Nanobody variants against an ASCH domain-containing protein

The nanobody covers a mixed surface on an ASCH domain-containing protein from Flavobacteriales: strands and loops rich in acidic and hydrophobic side chains, a few lysines, and a phenylalanine on a helix. All structures and binding outcomes here are computed predictions, not measurements.

Target sequence: MKVLTLQIKRHFLEQILSGEKTDEFRDILPKNEKKYCKIVLHEDDNTYEVTEVVKYDAIRFFNGYKTDRPEVLIEIKNAFVDFEVDEEGVIEWEMEDGTIYPICCMVYQLGKVLERKNI

Starting nanobody: EVQLVESGGGVVQPGRSLRLSCAASGFTFSDYAMHWVRQAPGKGLEWIGWINDGGDIGYNPSLKSLVTISRDDSTNTLYLQMNSLRAEDTAIYYCARSYPGGRRLDLDYWGKGTLVTVSS

Computed backbone of the complex, before any changes:
């Protein structure tokens, strides 16, 4: 089983456990793209293609860094990249270093809670 | 209660600089991504940029040369520095907070805005 490990704030972890939050969103940035996916820009028509989504079976959420920190392991039902779009196409932003990158996030549709500790 | 209060707006001459502030209260400021958004008279919302809880910054490419976003977590304050202002930069400027477990542009709380008028 391939597990994605993430930090999360307690409030949002509680929403996941209550069922109020069924999707987890993670911003995709140049520095973290490889953790989630591979995005290719086709310069000839200025379009973005997701050529790979890294397959994880579950997310292990931690709240904090202490040895007795809250921890939840939860099934991933589906995962995909979601791009912000307007009438002209994918919306882009410019990083502080000048890198142009699409506004997008990784979407994890959450399933069954598999383990919970200290929460 | 979550509050975001912008300040620093006013009337400025073209070519001048202006720094806007956003005072945050009612939540753990350092845990959230913060945004600047503006709305010119009779126009839609235009996203300016954001700064996340890890210090990463992204800008609207059309505005990046004109603006700098920063935050001071010790004073719970978000800043927008604007340079070389033009008449087209006349707008109400809003600070907003993004929901950490949601989409990037899902802004759950907004300030009332501060008016910047660029006029000769």
């Amino acid at each position: 089983m391939k597990v994605l490990t993430l930090q999360i704030k307690r409030h949002f972890l509680e929403q996941i456990l209550s069922g109020e939050k069924t999707d987890e969103f993670r911003d995709i940035l140049p520095k973290n793209e490889k953790k989630y996916c591979k995005i290719v820009l086709h310069e000839d028509d200025n379009t973005y293609e997701v050529t790979e989504v890294v397959k994880y079976d579950a997310i292990r959420f931690f709240n904090g860094y202490k040895t007795d920190r809250p921890e939840v392991l939860i099934e991933i039902k589906n995962a995909f990249v979601d791009f912000e779009v307007d009438e002209e196409g994918v919306i882009e932003w410019e990083m502080e270093d000048g890198t142009i990158y699409p506004i997008c996030c990784m979407v994890y549709q959450l399933g069954k809670v598999l383990e919970r500790k200290n929460i | 209660e979550v509050q975001l209060v912008e300040s620093g707006g006013g009337v400025v001459q073209p070519g001048r600089s202006l720094r806007l502030s956003c005072a945050a209260s009612g939540f753990t400021f350092s845990d959230y991504a913060m945004h600047w958004v503006r709305q010119a008279p009779g126009k839609g919302l235009e996203w300016i940029g954001w700064i996340n809880d890890g210090g990463d910054i992204g800008y609207n490419p059309s505005l990046k040369s004109l603006v700098t976003i920063s935050r001071d977590d010790s004073t719970n304050t978000l800043y927008l520095q604007m340079n070389s202002l033009r008449a087209e930069d006349t707008a109400i400027y809003y600070c907003a907070r993004s929901y950490p477990g949601g989409r990037r542009l899902d802004l759950d709380y907004w300030g009332k805005g501060t008016l910047v008028t660029v006029s000769s």

Numbering runs sequentially along each chain and follows no antibody scheme. Every mutation is made in the binder, whose recognition loops are CDR1, CDR2 and CDR3. Each trial is compared with the parent sequence, the best design so far, which changes only when a variant improves on it.

1. Q: In CDR3, Pro100 rests on target Phe12, while Arg103 lies against target Phe25 and forms a salt bridge with target Asp82. What does P100L+R103S do to the interaction?

A: Nothing notable; it is predicted to hold. Leu100 meets target Phe25, and Ser103 hydrogen-bonds to target Asp27. Binder Arg104 takes over the bridge to target Asp82, which may offset the missing arginine.

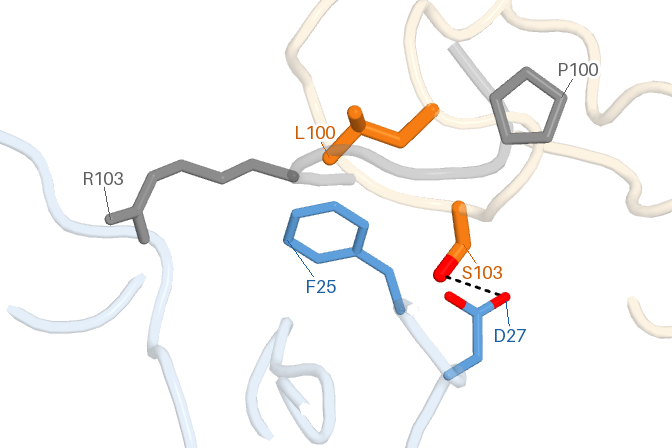
P100L+R103S near target Phe25 and Asp27, with the old binder overlaid on the new pose, old side chains gray, new ones orange and target residues blue. Only one of the repeated predictions is pictured each time, with dashes for its possible hydrogen bonds; the description keeps to bonds found in a majority of the models.

2. Q: Tyr59 in CDR2 shares a backbone hydrogen bond with target Glu94, and the backbone of Gly101 in CDR3 bonds to target Lys21. Is Y59V+G101E deleterious to binding?

A: No, it is predicted to be neutral. Val59 keeps the backbone bond. Glu101 contacts target Arg26 and Asp27 and bonds to the latter's backbone, but repulsion between the two acids may cancel any gain.

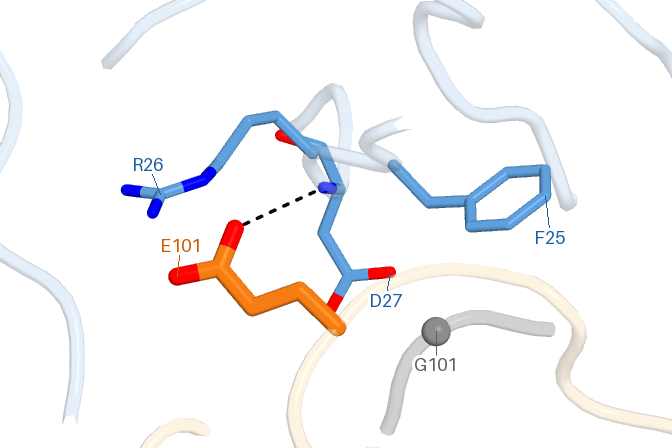
G101E near target Phe25, Arg26 and Asp27, with the old binder overlaid on the new pose.

3. Q: Tyr99 in CDR3 touches target Phe12 and hydrogen-bonds to target Gln15. Would Y99A bind better or worse than the parent sequence?

A: Neither; predicted binding is about the same. Alanine still reaches target Phe12, suggesting that the tyrosine ring and its hydrogen bond add little.

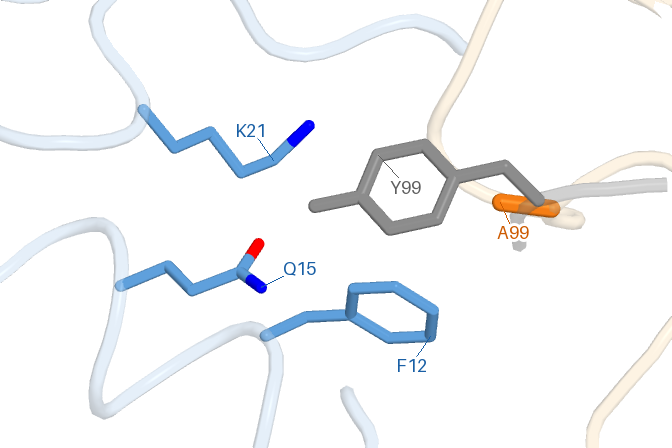
Y99A beside target Phe12, Gln15 and Lys21.

4. Q: In CDR2, Ile57 leans on target Glu96 and Gly58 grazes target Glu94. Is I57N+G58R worth making?

A: Probably not; predicted binding falls sharply. The variant cannot be placed reliably on the target, so its contacts are unknown. Arginine may crowd the interface, or the isoleucine's packing may be missed.

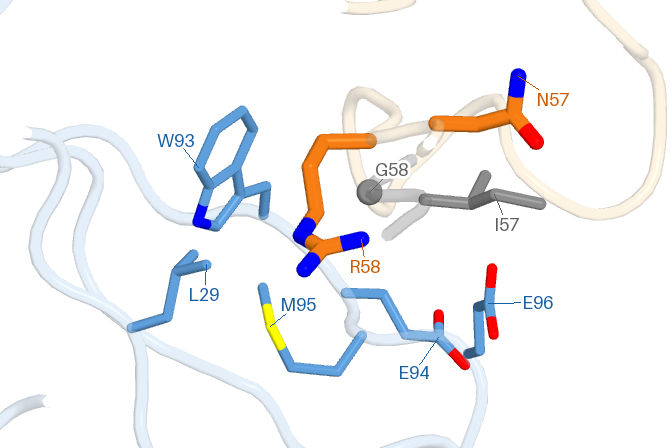
I57N+G58R with target Leu29 and Trp93 through Glu96.

5. Q: Binder Tyr59 holds target Glu94 backbone to backbone. What does Y59F do to the interaction?

A: The modelled interaction holds steady. Phenylalanine makes the same backbone bond, so the tyrosine hydroxyl appears dispensable.

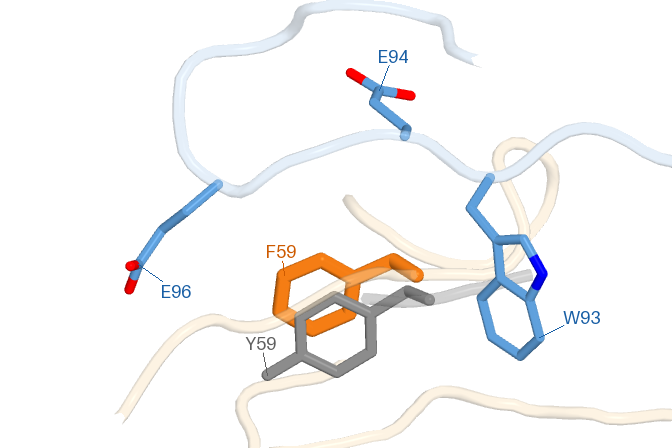
Y59F beside target Trp93, Glu94 and Glu96.

6. Q: The backbones of binder Tyr59 and Gly101 bond to target Glu94 and Lys21, respectively. Is Y59M+G101K deleterious?

A: Yes, it is predicted to be. Met59 retains its bond, while Lys101 lies against target Arg26 and no longer bonds to target Lys21. Bringing positive side chains together may be costly, but either mutation could be responsible.

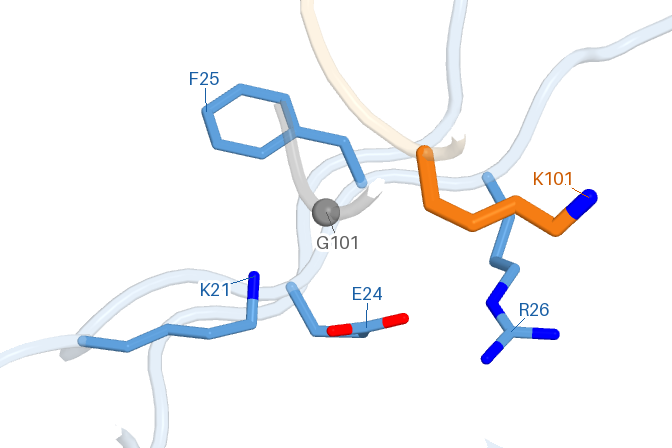
G101K among target Lys21, Glu24, Phe25 and Arg26.

7. Q: In CDR2, Trp50 covers target Leu29 and Trp93, and Asn52 brushes that leucine; Gly102 in CDR3 skims target Phe25. Would W50P+N52K+G102F bind better or worse?

A: About the same, by prediction. Pro50 keeps only the contact with target Trp93, and Phe102 hardly engages. Lys52 forms a salt bridge with target Asp27 as binder Arg104 loses its own, plausibly an even trade.

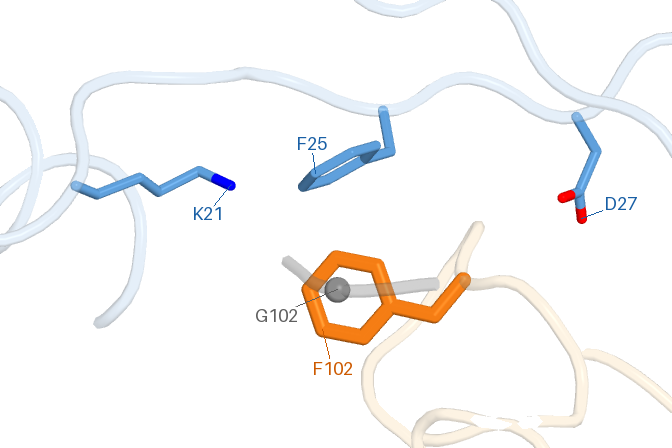
G102F near target Lys21, Phe25 and Asp27, with the old binder overlaid on the new pose.

8. Q: Binder Tyr59 pairs with the backbone of target Glu94. Is Y59K worth making?

A: Probably not; binding is predicted to fall. The backbone bond survives, but the lysine finds no salt bridge. Framework Pro61 and Lys64 lose packing against target Glu94 and Glu96, respectively, so position 59 may help seat its neighbours.

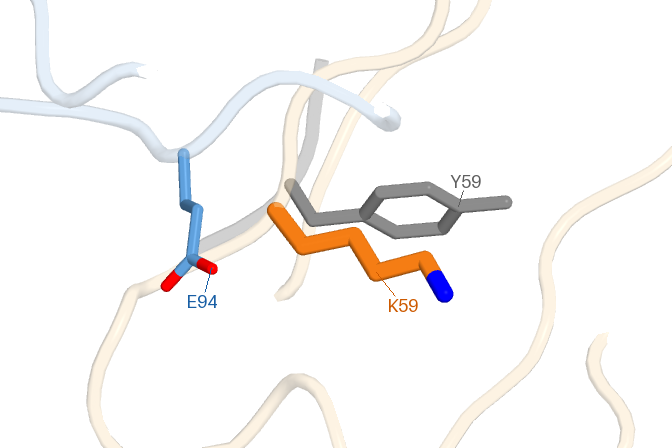
Y59K beside target Glu94.

9. Q: Ser98 in CDR3 has no consistent contact with the target. What does S98K do to the interaction?

A: It tightens the predicted interaction and is carried into the parent sequence. Lys98 forms a salt bridge with target Asp27, probably because it has the length and charge that serine lacks. Binder Arg103 and Leu105 add packing against target Cys105 and Ile103, respectively, although binder Gly101 loses its bond to target Lys21.

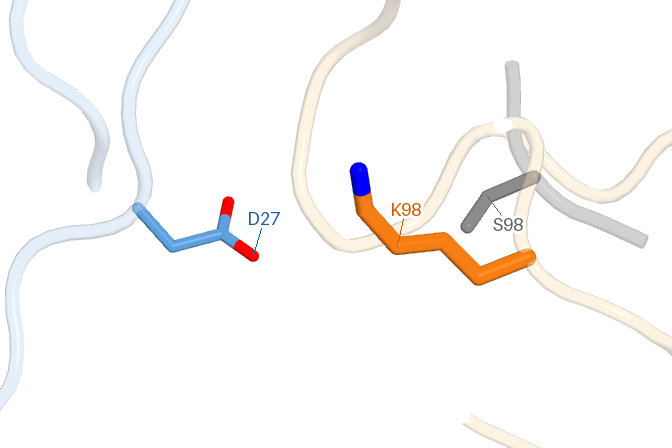
S98K beside target Asp27.

10. Q: In CDR3, Gly101 now only skims target Phe12, Lys21 and Phe25, and Gly102 skims target Phe25 and Asp27. Is G101A+G102S deleterious?

A: Yes, weaker binding is expected. Ala101 touches target Phe12 and bonds through its backbone to target Lys21, but binder Lys98 loses its salt bridge, and the packing that came with it disappears. The glycines may let the loop adopt a shape that supports those contacts.

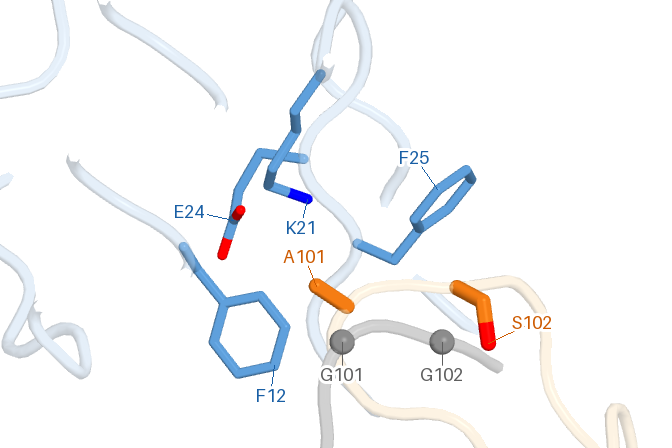
G101A+G102S with target Phe12, Lys21, Glu24 and Phe25.

11. Q: Next to the lightly engaged Gly102, binder Arg103 bridges to target Asp82 and lies on target Phe25 and Cys105. Binder Arg104 bridges to target Asp27 and touches target Ile103. Would G102L+R103K+R104K bind better or worse?

A: Far worse, by prediction. Leu102 makes little contact, Lys103 keeps the salt bridge without the packing, and Lys104 keeps the packing without the salt bridge. Preserving charge is apparently insufficient, though losing the glycine may also contribute.

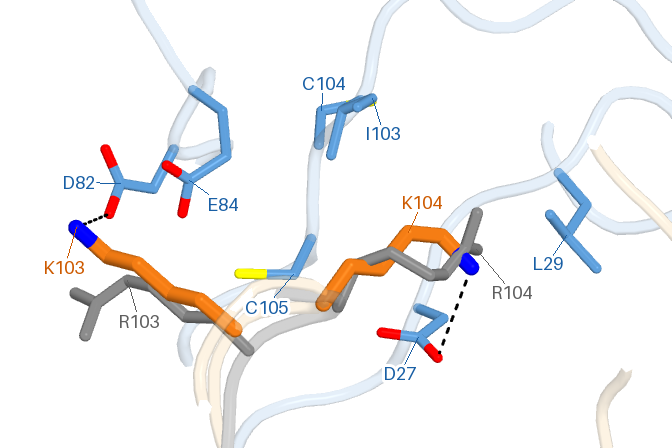
R103K+R104K with target Asp27, Asp82, Ile103 and Cys105 among the residues drawn.

12. Q: Binder Ile57 contacts target Glu96, binder Tyr59 bonds to target Glu94, and binder Tyr99 rests on target Phe12. Is I57L+Y59H+Y99L worth making?

A: Probably not; a large drop in binding is predicted. Each new residue keeps its partner, but framework Trp47 loses target Ile103 and framework Lys64 loses target Glu96. These indirect losses may explain the drop, which cannot be assigned to one mutation.

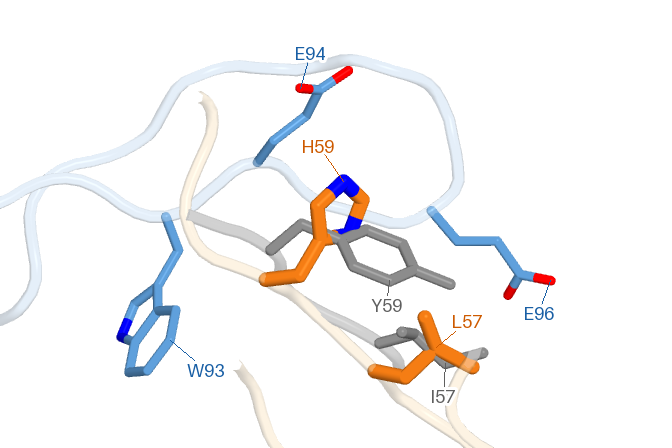
I57L+Y59H beside target Trp93, Glu94 and Glu96.

13. Q: Binder Tyr59 bonds to target Glu94, and Leu105 in CDR3 nestles against target Glu84 and Ile103. What does Y59V+L105T do to the interaction?

A: It greatly loosens the modelled interaction. Thr105 hydrogen-bonds to target Glu84 but gives up the leucine's packing, and binder Lys64 loses target Glu96. Val59 keeps its bond and is tolerated in trial 2, which points toward L105T, although the backgrounds differ.

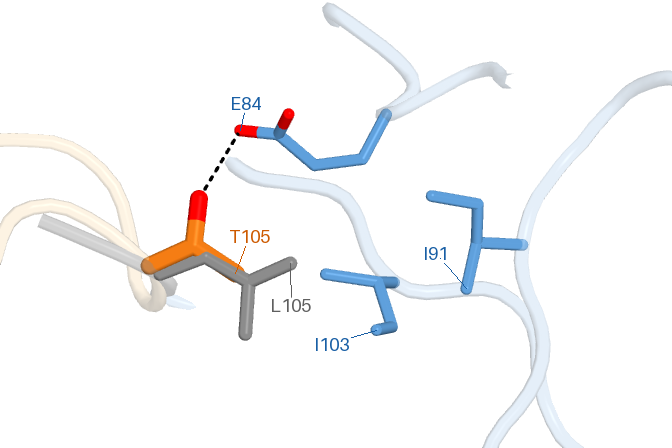
L105T among target Glu84, Ile91 and Ile103.

14. Q: Asp56 in CDR2 pairs with target Lys31, binder Gly58 grazes target Trp93 and Glu94, and binder Arg104 bridges to target Asp27. Is D56V+G58L+R104M deleterious?

A: No, the computed effect is neutral. Both salt bridges go, but Leu58 settles on target Trp93 and Met95, and Met104 maintains packing against target Asp27 and Ile103. Added hydrophobic contact may compensate for the lost charge pairs.

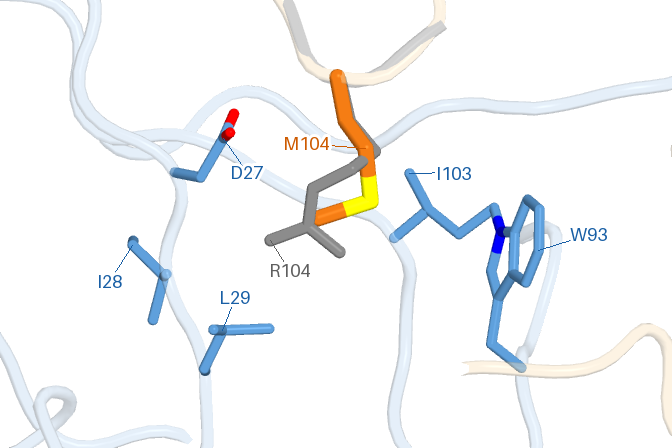
R104M with target Asp27, Ile28, Leu29, Trp93 and Ile103.

15. Q: Binder Trp50 covers target Leu29 and Trp93, binder Asn52 brushes that leucine, and binder Arg103 engages target Phe25, Asp82 and Cys105. Would W50F+N52M+R103M bind better or worse?

A: Neither; similar binding is expected. Phe50 keeps target Trp93, while Met52 takes up target Leu29 and Asp27. Met103 touches all of the arginine's partners without a salt bridge, suggesting that a long, well-packed side chain can serve here.

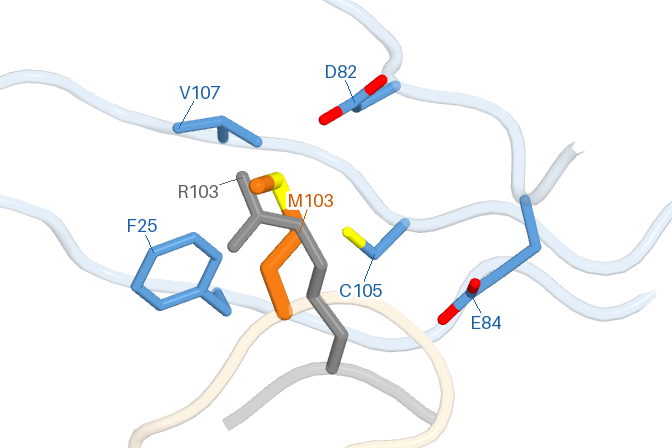
R103M with target Phe25, Asp82, Glu84, Cys105 and Val107.

16. Q: Gly54 in CDR2 makes no lasting target contact, and Pro100 in CDR3 rests on target Phe12. Is G54E+P100E worth making?

A: Probably, yes. A gain in binding is predicted, and both mutations join the parent sequence. Glu54 bridges to target Lys31, and Glu100 bridges to target Lys9 while still touching target Phe12. Together these charge pairs seem to outweigh the loss of the bridge from binder Lys98 to target Asp27.

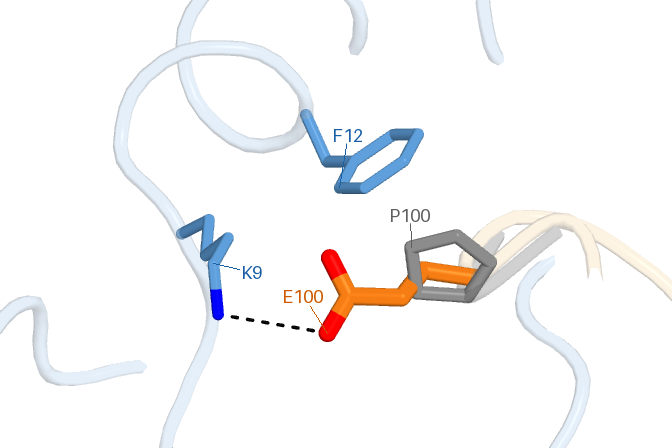
P100E beside target Lys9 and Phe12.

17. Q: Binder Tyr59 still shares its backbone bond with target Glu94. What does Y59H alone do to the interaction?

A: It loosens the predicted interaction. His59 makes the same bond, so the contacts do not explain the decline.

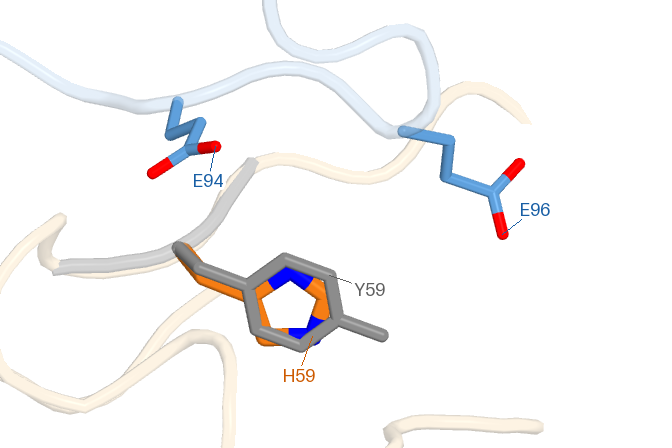
Y59H beside target Glu94 and Glu96.

18. Q: Ala33 in CDR1 has no stable target contact, and binder Gly58 grazes target Trp93 and Glu94. Binder Arg104 bridges to target Asp27, touches target Ile103 and bonds to the backbone of target Ile28. Is A33Q+G58A+R104P deleterious?

A: No; it is predicted to be advantageous, and all three mutations are kept. Gln33 scarcely reaches target Asp27, Ala58 sits on target Trp93 and Met95, and Pro104 fits against target Asp27, Ile103, Cys104 and Cys105. Binder Ile57 gains a backbone bond with target Glu96. Closer packing, and perhaps a stiffer CDR3, may outweigh the arginine's polar contacts, but no mutation is tested alone.

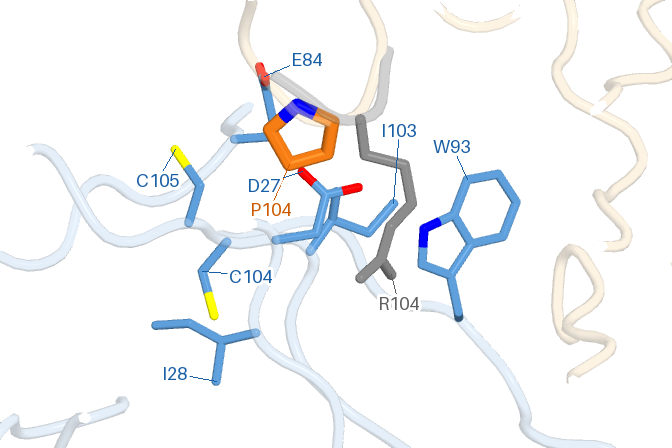
R104P with target Asp27, Ile103, Cys104 and Cys105 among the residues drawn.

19. Q: Asp31 in CDR1, initially salt-bridged to target Lys9, now only brushes it. Would D31A bind better or worse than the parent sequence?

A: Neither; no real change is predicted, and Asp31 stays. Alanine makes the same faint contact. The acid is probably dispensable because binder Glu100 now pairs with that lysine.

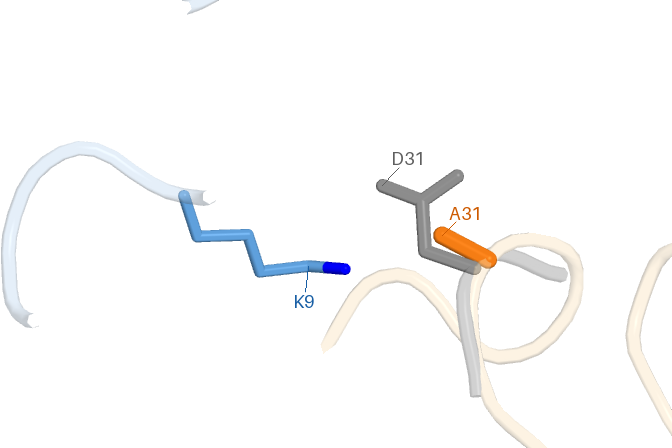
D31A beside target Lys9.

The best design overall carries A33Q+G54E+G58A+S98K+P100E+R104P. It is predicted to bind far better than the starting nanobody, with a confidently modelled interface.

Final sequence: EVQLVESGGGVVQPGRSLRLSCAASGFTFSDYQMHWVRQAPGKGLEWIGWINDEGDIAYNPSLKSLVTISRDDSTNTLYLQMNSLRAEDTAIYYCARKYEGGRPLDLDYWGKGTLVTVSS

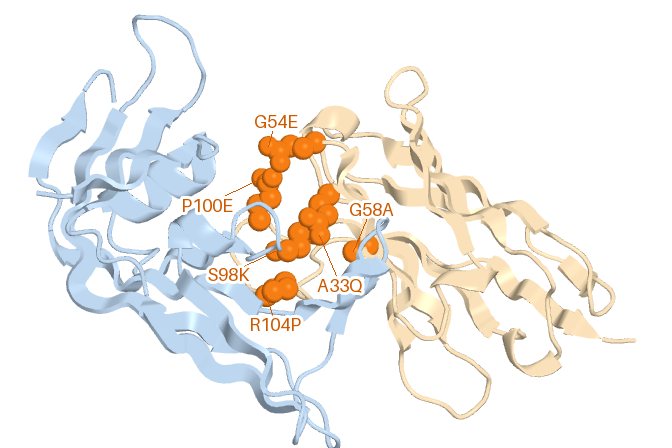
The final complex, with the target pale blue, the binder pale orange and side chains that differ from the start as orange spheres.

The predictions favor a binder that matches this target's charges locally. In the final model, binder Lys98 and Arg103 pair with target Asp27 and Asp82, respectively, binder Glu54 and Asp56 with target Lys31, and binder Glu100 with target Lys9. Of the retained mutations, only S98K shows its benefit in isolation.

They also favor a close fit along the target from Glu92 to Glu96. Binder positions 57 and 59 supply backbone hydrogen bonds, Trp47, Trp50, Ala58 and Pro61 gather on target Trp93, and binder Lys64 bridges to target Glu94. Position 59 does well with tyrosine or phenylalanine. In CDR3, the favored pattern is a long side chain that packs at 103 (arginine or methionine), proline at 104 and leucine at 105, while alanine suffices at 99 in the starting background.

The predictions argue against lysine or histidine at binder position 59. With less certainty, because the mutations come in groups, they also disfavor asparagine at 57 with arginine at 58, replacing both glycines at 101 and 102, lysine at 101, 103 or 104, and a small polar residue at 105.